# A nanobody against ribosomal protein eL33

A tyrosine stands out on a strand of the target, offering a binder both an aromatic ring to lie against and polar atoms for hydrogen bonding. The target is large ribosomal subunit protein eL33 from Ignisphaera aggregans, and the binder is a nanobody of 114 residues. Every structure and outcome here is a computed prediction, untested by experiment.

Target sequence: MSYVSSSTRGIIIGYRKSRARQYCNQVLVKLFTDPKNVARFIGANVVVKDFYNNIYRGRVVRVHSYRNCVVIARFKPNIPGQAIGLYVDLFKT

Starting nanobody: QVQLVESGGGLVQAGGSLRLSCAASGSTLSKYNTGWYRQAPGKQRELVAAINTYGITLYADSVKGRFTLSRDNAKNTVYLQMNSLKPEDTAVYYCNVFGRDNYWGQGTQVTVSS

Co-folded model of the target and the binder:
């Protein structure tokens, strides 16, 4: 193709936190993409559906690990408390 | 420590089938997201299929309808049933546990001849 909007799938693997505090609205997401493409997803939309069919929308705020293809995503509203293991869709228009 | 041992690879003609197995030791696979990746010569590893801790599967578009991932918790093993194999499916197939921890098997070769 001469152009492509970037999209991929991923999975929530954890919540972002530090020793001093937890970030309630931020999660670690492993992308099922090529490591060389991870940076393309900074600013991407993130969509996740929970087991009750509620839709949560977020954005990729930065790369956590290029080698492991892990990004940090921020959600509004906050993602449900049992989000680990949910698959996500990522896309950049 | 989780150890993953793949088996079931081999040489098969196009249109044939193979079943890959990934046996785990050191922990219970149902606690982890588990996936099959493959790597062809000169290419990066790509996800083929995954199963999350809830038992929900995800497939790459290139294998949907041809490959089936399943998990046998009693045997602590995941399987990849590969049907209607094509030469482009030729690769080393790796089992991977991912999430909080990240473990890889050593891989099993699948070769599909035309």
């Amino acid at each position: 193709m001469s152009y492509v909007s970037s999209s991929t799938r991923g999975i929530i693997i954890g919540y972002r936190k530090s020793r001093a505090r937890q970030y309630c609205n931020q999660v670690l997401v492993k992308l099922f993409t090529d490591p060389k493409n991870v940076a393309r997803f900074i600013g991407a939309n993130v969509v996740v559906k929970d087991f009750y069919n509620n839709i949560y929308r977020g954005r990729v705020v930065r790369v956590h690990s290029y080698r492991n293809c892990v990004v940090i995503a921020r959600f509004k509203p906050n993602i449900p408390g049992q989000a680990i293991g949910l698959y996500v869709d990522l896309f950049k228009t | 420590q989780v150890q993953l041992v793949e088996s079931g690879g081999g040489l098969v003609q196009a249109g044939g089938s193979l079943r890959l197995s990934c046996a785990a030791s050191g922990s219970t696979l149902s606690k982890y997201n588990t996936g099959w990746y493959r790597q062809a010569p000169g290419k990066q590893r790509e996800l083929v299929a995954a199963i999350n801790t809830y038992g929900i599967t995800l497939y790459a578009d290139s294998v949907k309808g041809r490959f089936t991932l399943s998990r046998d918790n009693a045997k602590n093993t995941v399987y990849l049933q590969m049907n209607s194999l094509k030469p482009e499916d030729t690769a080393v197939y790796y089992c991977n546990v991912f999430g909080r921890d990240n473990y890889w098997g050593q891989g099993t070769q699948v070769t599909v001849s035309s």

Numbering is sequential along each chain and follows no antibody scheme. At the start, the nanobody's CDR2 loop lies along that tyrosine, target Tyr87, while CDR1 and CDR3 reach target Ile11, Lys30 and Phe32. Each round makes replacements in the nanobody and compares the result with the parent, the best design so far.

## The surface around target Ile11 and Tyr87

Round 1 pairs p.Asn33Leu in CDR1 with p.Phe98Met in CDR3, and is predicted to be severely damaging. In the parent, both positions rest on target Ile11, and the Phe98 ring also meets target Lys30 and Phe32. Although both new side chains are hydrophobic, the variant has no reliable pose, so its contacts cannot be read.

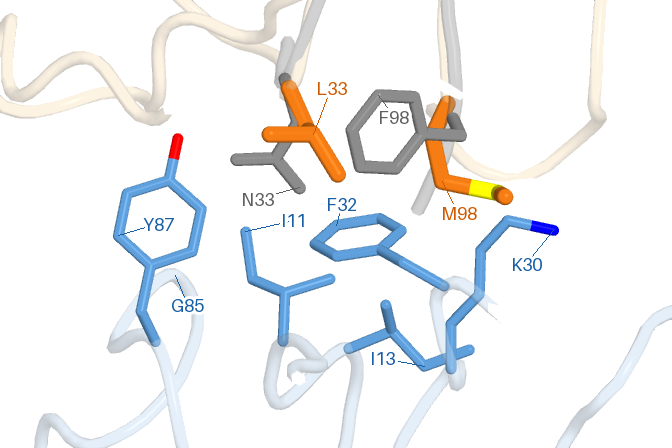
p.Asn33Leu and p.Phe98Met overlaid on the parent pose near target Ile11, Lys30 and Phe32, with old side chains gray, new ones orange and target residues blue. In every panel, a dashed line is a polar contact in that particular model; the discussion ignores those that don't recur across predictions.

Round 2, p.Asn33Arg with p.Ile56Thr in CDR2, gives a far poorer predicted binder. Arginine brings a long, charged chain to a position facing target Ile11, and threonine shrinks a side chain lying against target Phe51 and Tyr87. The model cannot place this variant with confidence, and either change could be responsible.

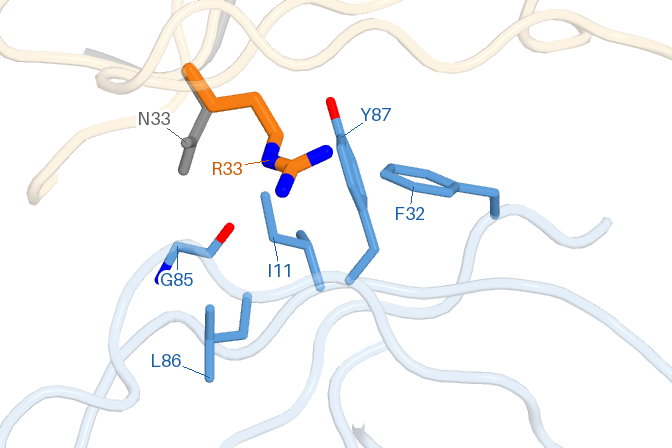
p.Asn33Arg overlaid on the parent pose near target Ile11, Phe32 and Tyr87.

In round 3, the CDR2 replacements p.Ala50Tyr and p.Ile51Leu are expected to hurt badly. Binder Ala50 makes a backbone hydrogen bond to target Tyr87, which binder Ile51 only grazes. No dependable pose emerges, perhaps because a ring needs more room than alanine occupies.

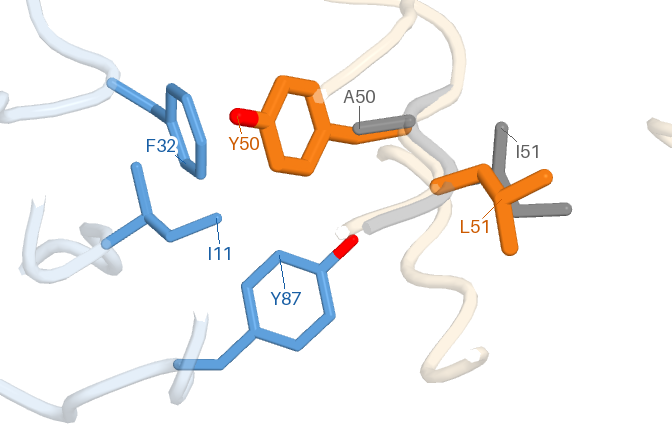
p.Ala50Tyr and p.Ile51Leu overlaid on the parent pose near target Phe32 and Tyr87.

Round 4 combines p.Asn33Asp with p.Tyr54Glu and p.Leu58Phe in CDR2, and is predicted to bind far more weakly. Binder Tyr54 lies on target Phe51 and Gly85 and hydrogen-bonds to the backbone of target Gln82 and Ile84. Binder Leu58 touches target Arg9, Phe32 and Tyr87. Two acids arriving beside nonpolar surface may be costly, but the pose is too uncertain to tell.

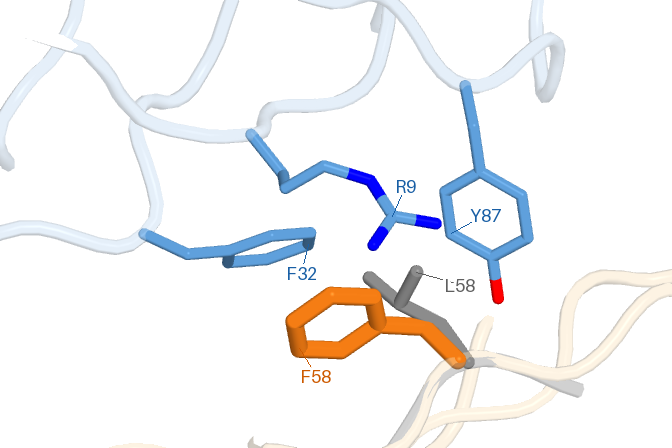
p.Leu58Phe overlaid on the parent pose near target Arg9, Phe32 and Tyr87.

For round 5, p.Asn52Ile and p.Leu58Asp in CDR2, the prediction is heavy damage. Binder Asn52 sits against target Tyr87 and hydrogen-bonds to the backbone of target Gly85, a bond that an isoleucine side chain cannot make. Aspartate also removes the leucine's hydrophobic surface. Again there is no trustworthy pose.

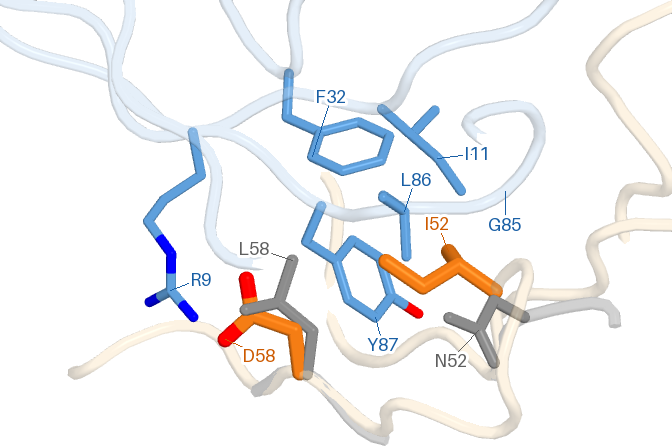
p.Asn52Ile and p.Leu58Asp overlaid on the parent pose near target Arg9, Gly85 and Tyr87.

Round 6 brings together p.Asn33Leu, p.Ala50Phe and p.Phe98Trp, and yields a much poorer predicted binder. The variant finds no settled position, and the added bulk facing target Ile11, Lys30 and Tyr87 may crowd the interface. The starting design remains the parent.

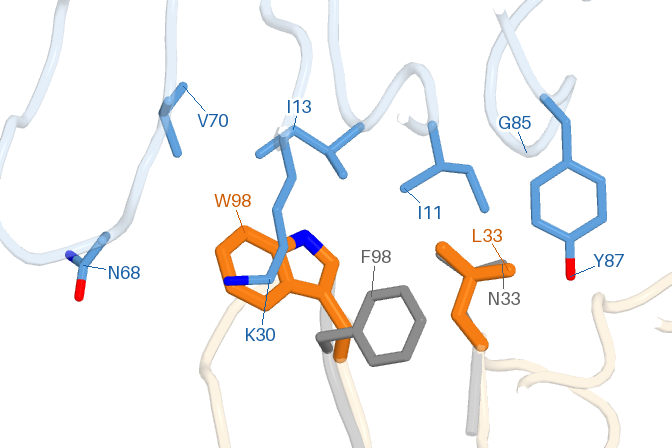
p.Asn33Leu and p.Phe98Trp overlaid on the parent pose near target Ile11, Lys30 and Tyr87.

## CDR2 beside target Phe51 and Ile84

Round 7, p.Ile51Asp with p.Ile56Ser, is predicted to be advantageous and becomes the parent. Binder Asp51 still only grazes target Tyr87. Binder Ser56 gives up the packing on target Phe51 and Tyr87 but keeps its backbone hydrogen bond to the latter. Elsewhere, binder Tyr54 reaches target Leu86, framework Gln44 hydrogen-bonds to target Asn37, and the backbone of framework Arg45 bonds to target Asp34. The nanobody may be seating differently, though neither replacement can be credited alone.

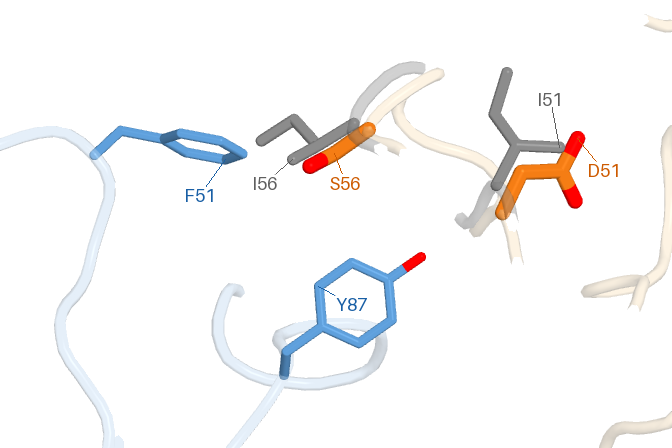
p.Ile51Asp and p.Ile56Ser with target Phe51 and Tyr87.

In round 8, p.Thr53Lys is expected to help, and it is carried forward. The threonine has no lasting contact, while the lysine just brushes target Ile84, and framework Arg45 now rests on target Pro35. Lysine suits a position open to water, but these small changes do not clearly explain the gain.

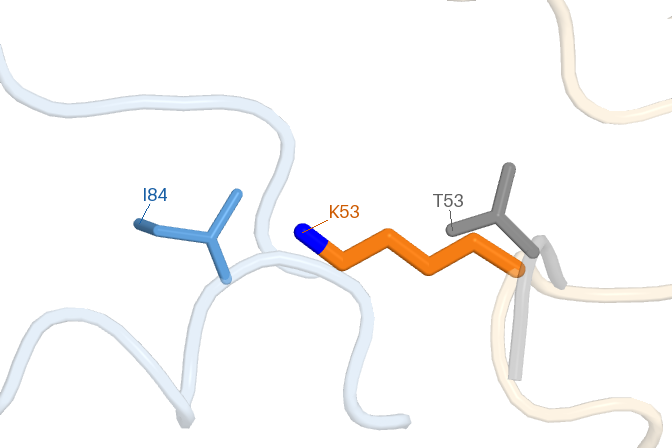
p.Thr53Lys with target Ile84.

## CDR3 and target Lys30

Round 9 combines p.Asp51Ile with the CDR3 replacements p.Phe98Ile and p.Asn102Asp. It is predicted to be tolerated, with no real gain, so the parent stays. The pose shifts, and binder position 51 still hardly touches the target. Binder Ile98 keeps target Ile11 and Lys30 but loses Phe32, and binder Asp102 lacks the asparagine's hydrogen bonds to target Lys30 and Asn68. Framework contacts with target Asp34 and Asn37 also go. New packing, including binder Asn33 on target Ile11 and binder Asp101 on target Asn68, may compensate.

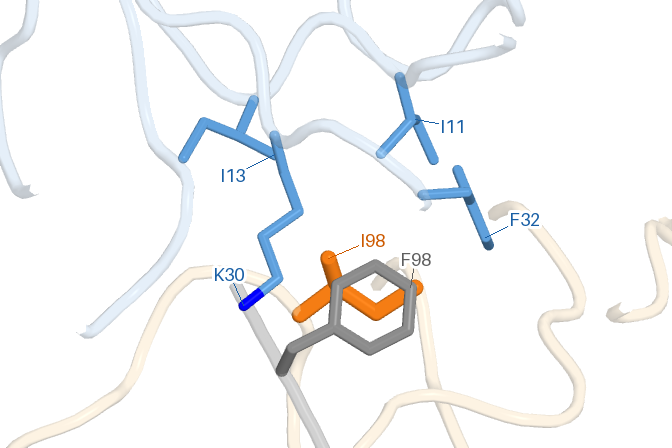
p.Phe98Ile with target Ile11, Ile13, Lys30 and Phe32.

Round 10 takes p.Phe98Ile alone, which is predicted to be severely damaging. The isoleucine holds target Lys30 and Phe32 but leaves Ile11, which binder Asn33 picks up. Framework contacts with target Asp34, Pro35 and Asn37 are lost. The smaller side chain apparently depends on accompanying changes to stand in for the ring.

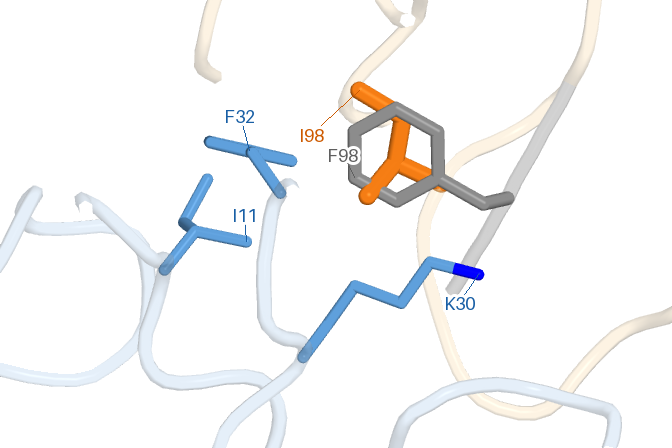
p.Phe98Ile with target Ile11, Lys30 and Phe32.

## The CDR2 flank and CDR1

With p.Leu58Thr, round 11 is predicted to bind more weakly. Threonine hydrogen-bonds to target Arg9 and stays against Tyr87, but loses the leucine's packing on Arg9 and Phe32. The polar bond seems to be worth less than that nonpolar contact.

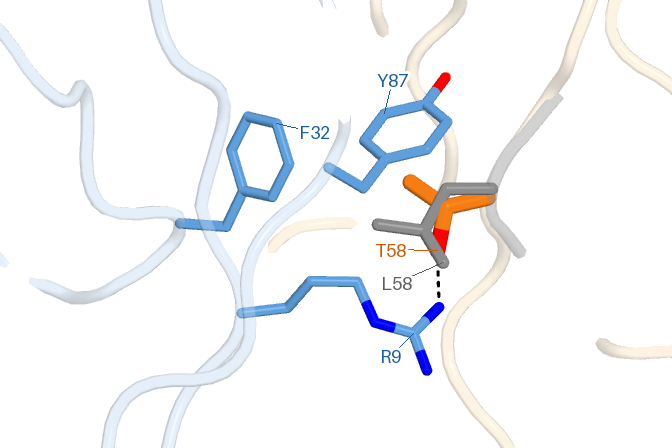
p.Leu58Thr with target Arg9, Phe32 and Tyr87.

Round 12, p.Thr28Asp in CDR1, is predicted to make little difference and is not kept. Neither side chain holds a contact with the target, which probably explains why a charge is accepted here.

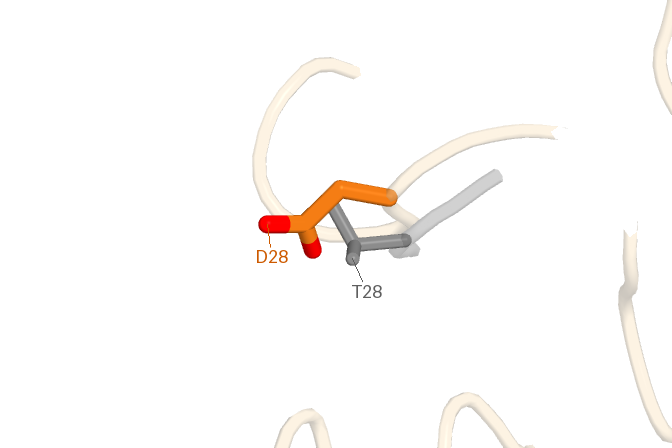
p.Thr28Asp, with no target residue near enough to draw.

In round 13, p.Thr34Met in CDR1 is expected to hurt. Neither residue engages the target, yet binder Arg45 leaves target Pro35, binder Ala50 leaves target Phe32, and binder Asn102 loses its hydrogen bond to target Lys30. The longer side chain may act indirectly, by disturbing the nanobody's own packing.

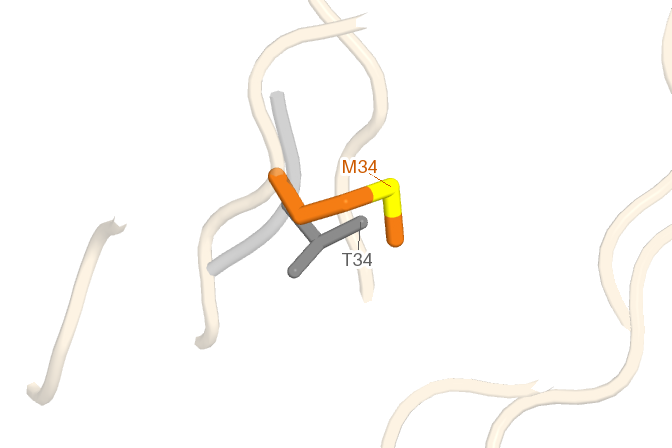
p.Thr34Met, with no target residue near enough to draw.

## CDR2 from target Gly85 to Arg9

Round 14, p.Tyr54Phe, is predicted to be tolerated without improving on the parent, which stays. The ring still covers target Phe51, Gly85 and Leu86, while the hydrogen bonds to the backbone of target Gln82 and Ile84 go with the hydroxyl. Binder Arg100 also no longer sits near the like charge of target Lys17. The ring appears to matter more than its hydroxyl.

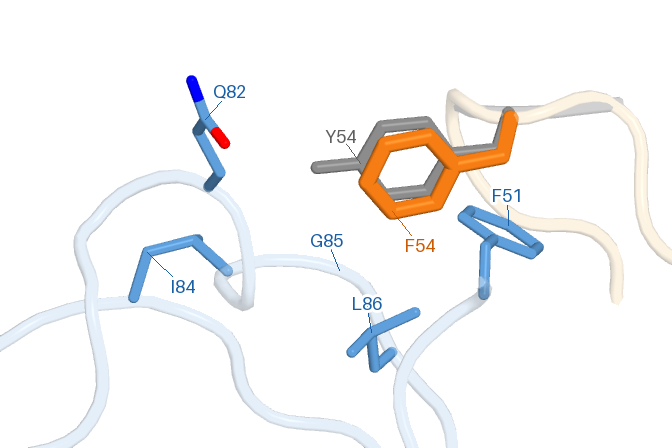
p.Tyr54Phe with target Phe51, Gln82, Ile84, Gly85 and Leu86.

A far poorer predicted binder comes from p.Leu58Glu in round 15. Glutamate forms a salt bridge with target Arg9 and still touches Tyr87, but abandons Phe32. Binder Ala50 loses target Phe32 too, and binder Arg45 lets go of target Asp34 and Pro35. As with threonine, pairing with the arginine does not seem to repay the lost hydrophobic fit.

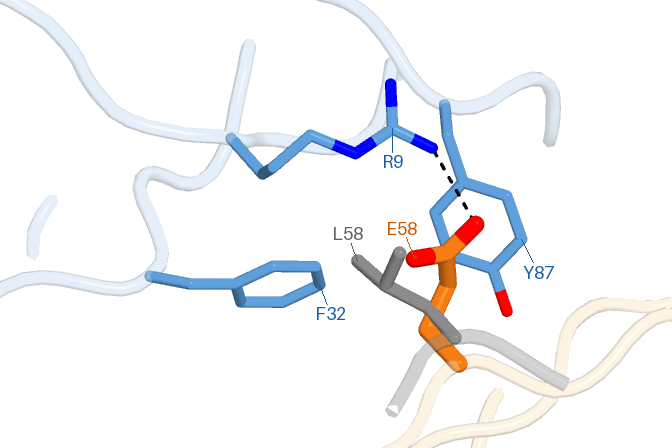
p.Leu58Glu with target Arg9, Phe32 and Tyr87.

Round 16 makes p.Lys53Ile, p.Tyr54Ile and p.Ser56Ile, and is expected to hurt greatly. It removes the lysine near target Ile84 and the ring on target Phe51, and restores bulk beside target Tyr87. Branched chains may substitute badly for a flat ring, but without a credible pose the causes cannot be separated.

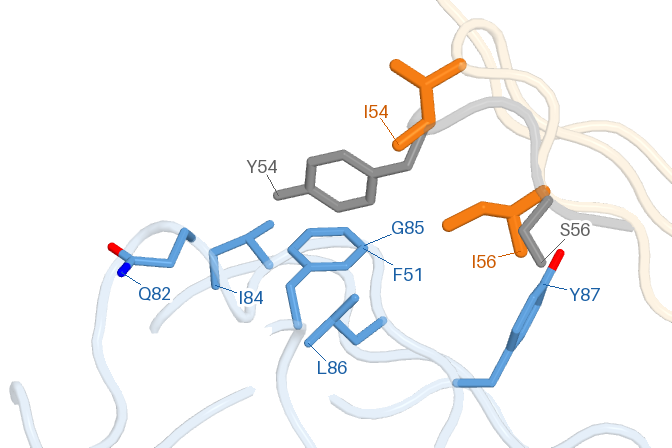
p.Tyr54Ile and p.Ser56Ile overlaid on the parent pose near target Phe51, Gly85 and Tyr87.

Round 17, p.Asp51Glu, is predicted to be damaging. The aspartate grazes target Ile11 and Tyr87, and the glutamate only Tyr87. Binder Arg45, Ala50 and Asn102 lose contacts with target Asp34, Phe32 and Lys30, respectively. Since the charge is unchanged, the extra length may unsettle the loop.

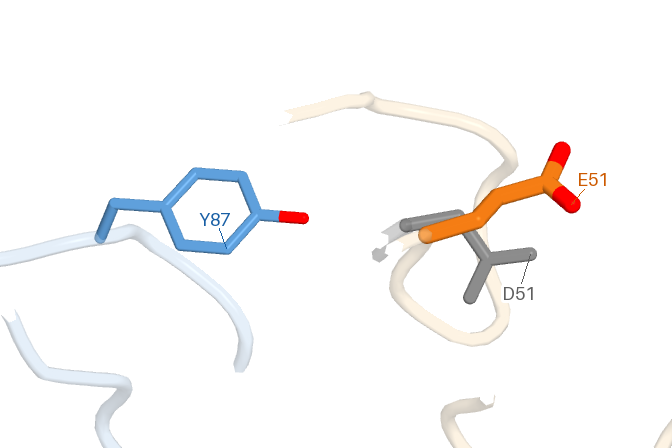
p.Asp51Glu with target Tyr87.

## CDR1 and CDR3 together

Round 18 joins p.Tyr32Lys in CDR1 to p.Phe98Ile and p.Asn102Asp. It is predicted to bind more tightly and is kept. Binder position 32 has no stable target contact before or after, and binder Ile98 lies on target Lys30 and Phe32 but not Ile11. Binder Asp102 trades the asparagine's contacts for a salt bridge with target Lys30 and a backbone hydrogen bond to target Asn68. The backbone of binder Gly99 also bonds to target Lys30, while binder Asn33 and Ala50 gain packing on target Ile11 and Tyr87, respectively.

These gains plausibly outweigh the framework contacts lost at target Asp34, Pro35 and Asn37. However, the same CDR3 pair makes no salt bridge in round 9, so the credit belongs to the combination.

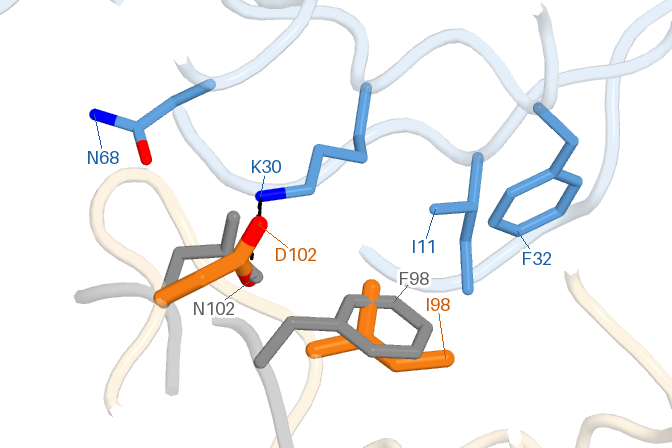
p.Phe98Ile and p.Asn102Asp with target Ile11, Lys30, Phe32 and Asn68.

## What the target wants

The best design is that of round 18, carrying p.Tyr32Lys, p.Ile51Asp, p.Thr53Lys, p.Ile56Ser, p.Phe98Ile and p.Asn102Asp. It is a far better predicted binder than the start, with a confidently modelled interface.

Final nanobody: QVQLVESGGGLVQAGGSLRLSCAASGSTLSKKNTGWYRQAPGKQRELVAADNKYGSTLYADSVKGRFTLSRDNAKNTVYLQMNSLKPEDTAVYYCNVIGRDDYWGQGTQVTVSS

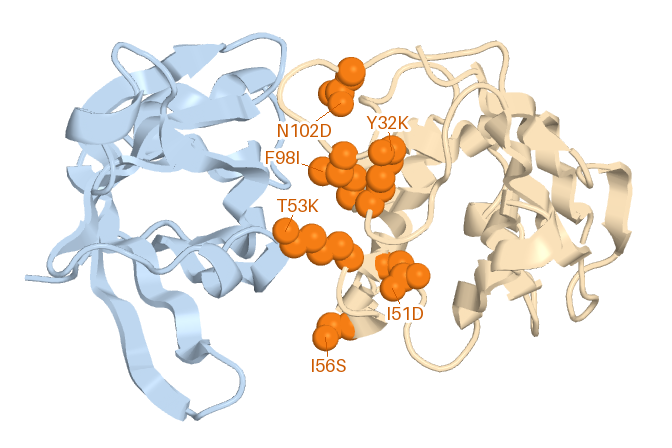
The final complex, with the target pale blue, the binder pale orange and side chains that differ from the start as orange spheres.

The predictions favor a CDR2 fitted closely around target Tyr87, with backbone hydrogen bonds from binder positions 50, 52 and 56. The best design uses small residues at 50 and 56 and an asparagine at 52 that bonds to target Gly85, though none is tested alone. Binder position 54 favors an aromatic ring over target Phe51, Gly85 and Leu86, with the hydroxyl optional. Position 58 favors leucine against target Arg9, Phe32 and Tyr87. At the margin, binder position 51 prefers aspartate to glutamate, and 53 prefers lysine to threonine.

On the other side, binder Asn33 covers target Ile11, and framework Leu47 and a hydrophobic residue at 98 cover target Phe32. CDR3 positions 99 to 102 supply polar partners for target Lys30 and Asn68. Isoleucine at 98 is favored only in company, here with binder Lys32 and Asp102.

The predictions argue against trading the packing at binder position 58 for a polar bond, and against methionine at 34. Every variant that alters binder Asn33, Ala50 or Asn52, or removes the ring at 54, also fares very badly, although always alongside other replacements.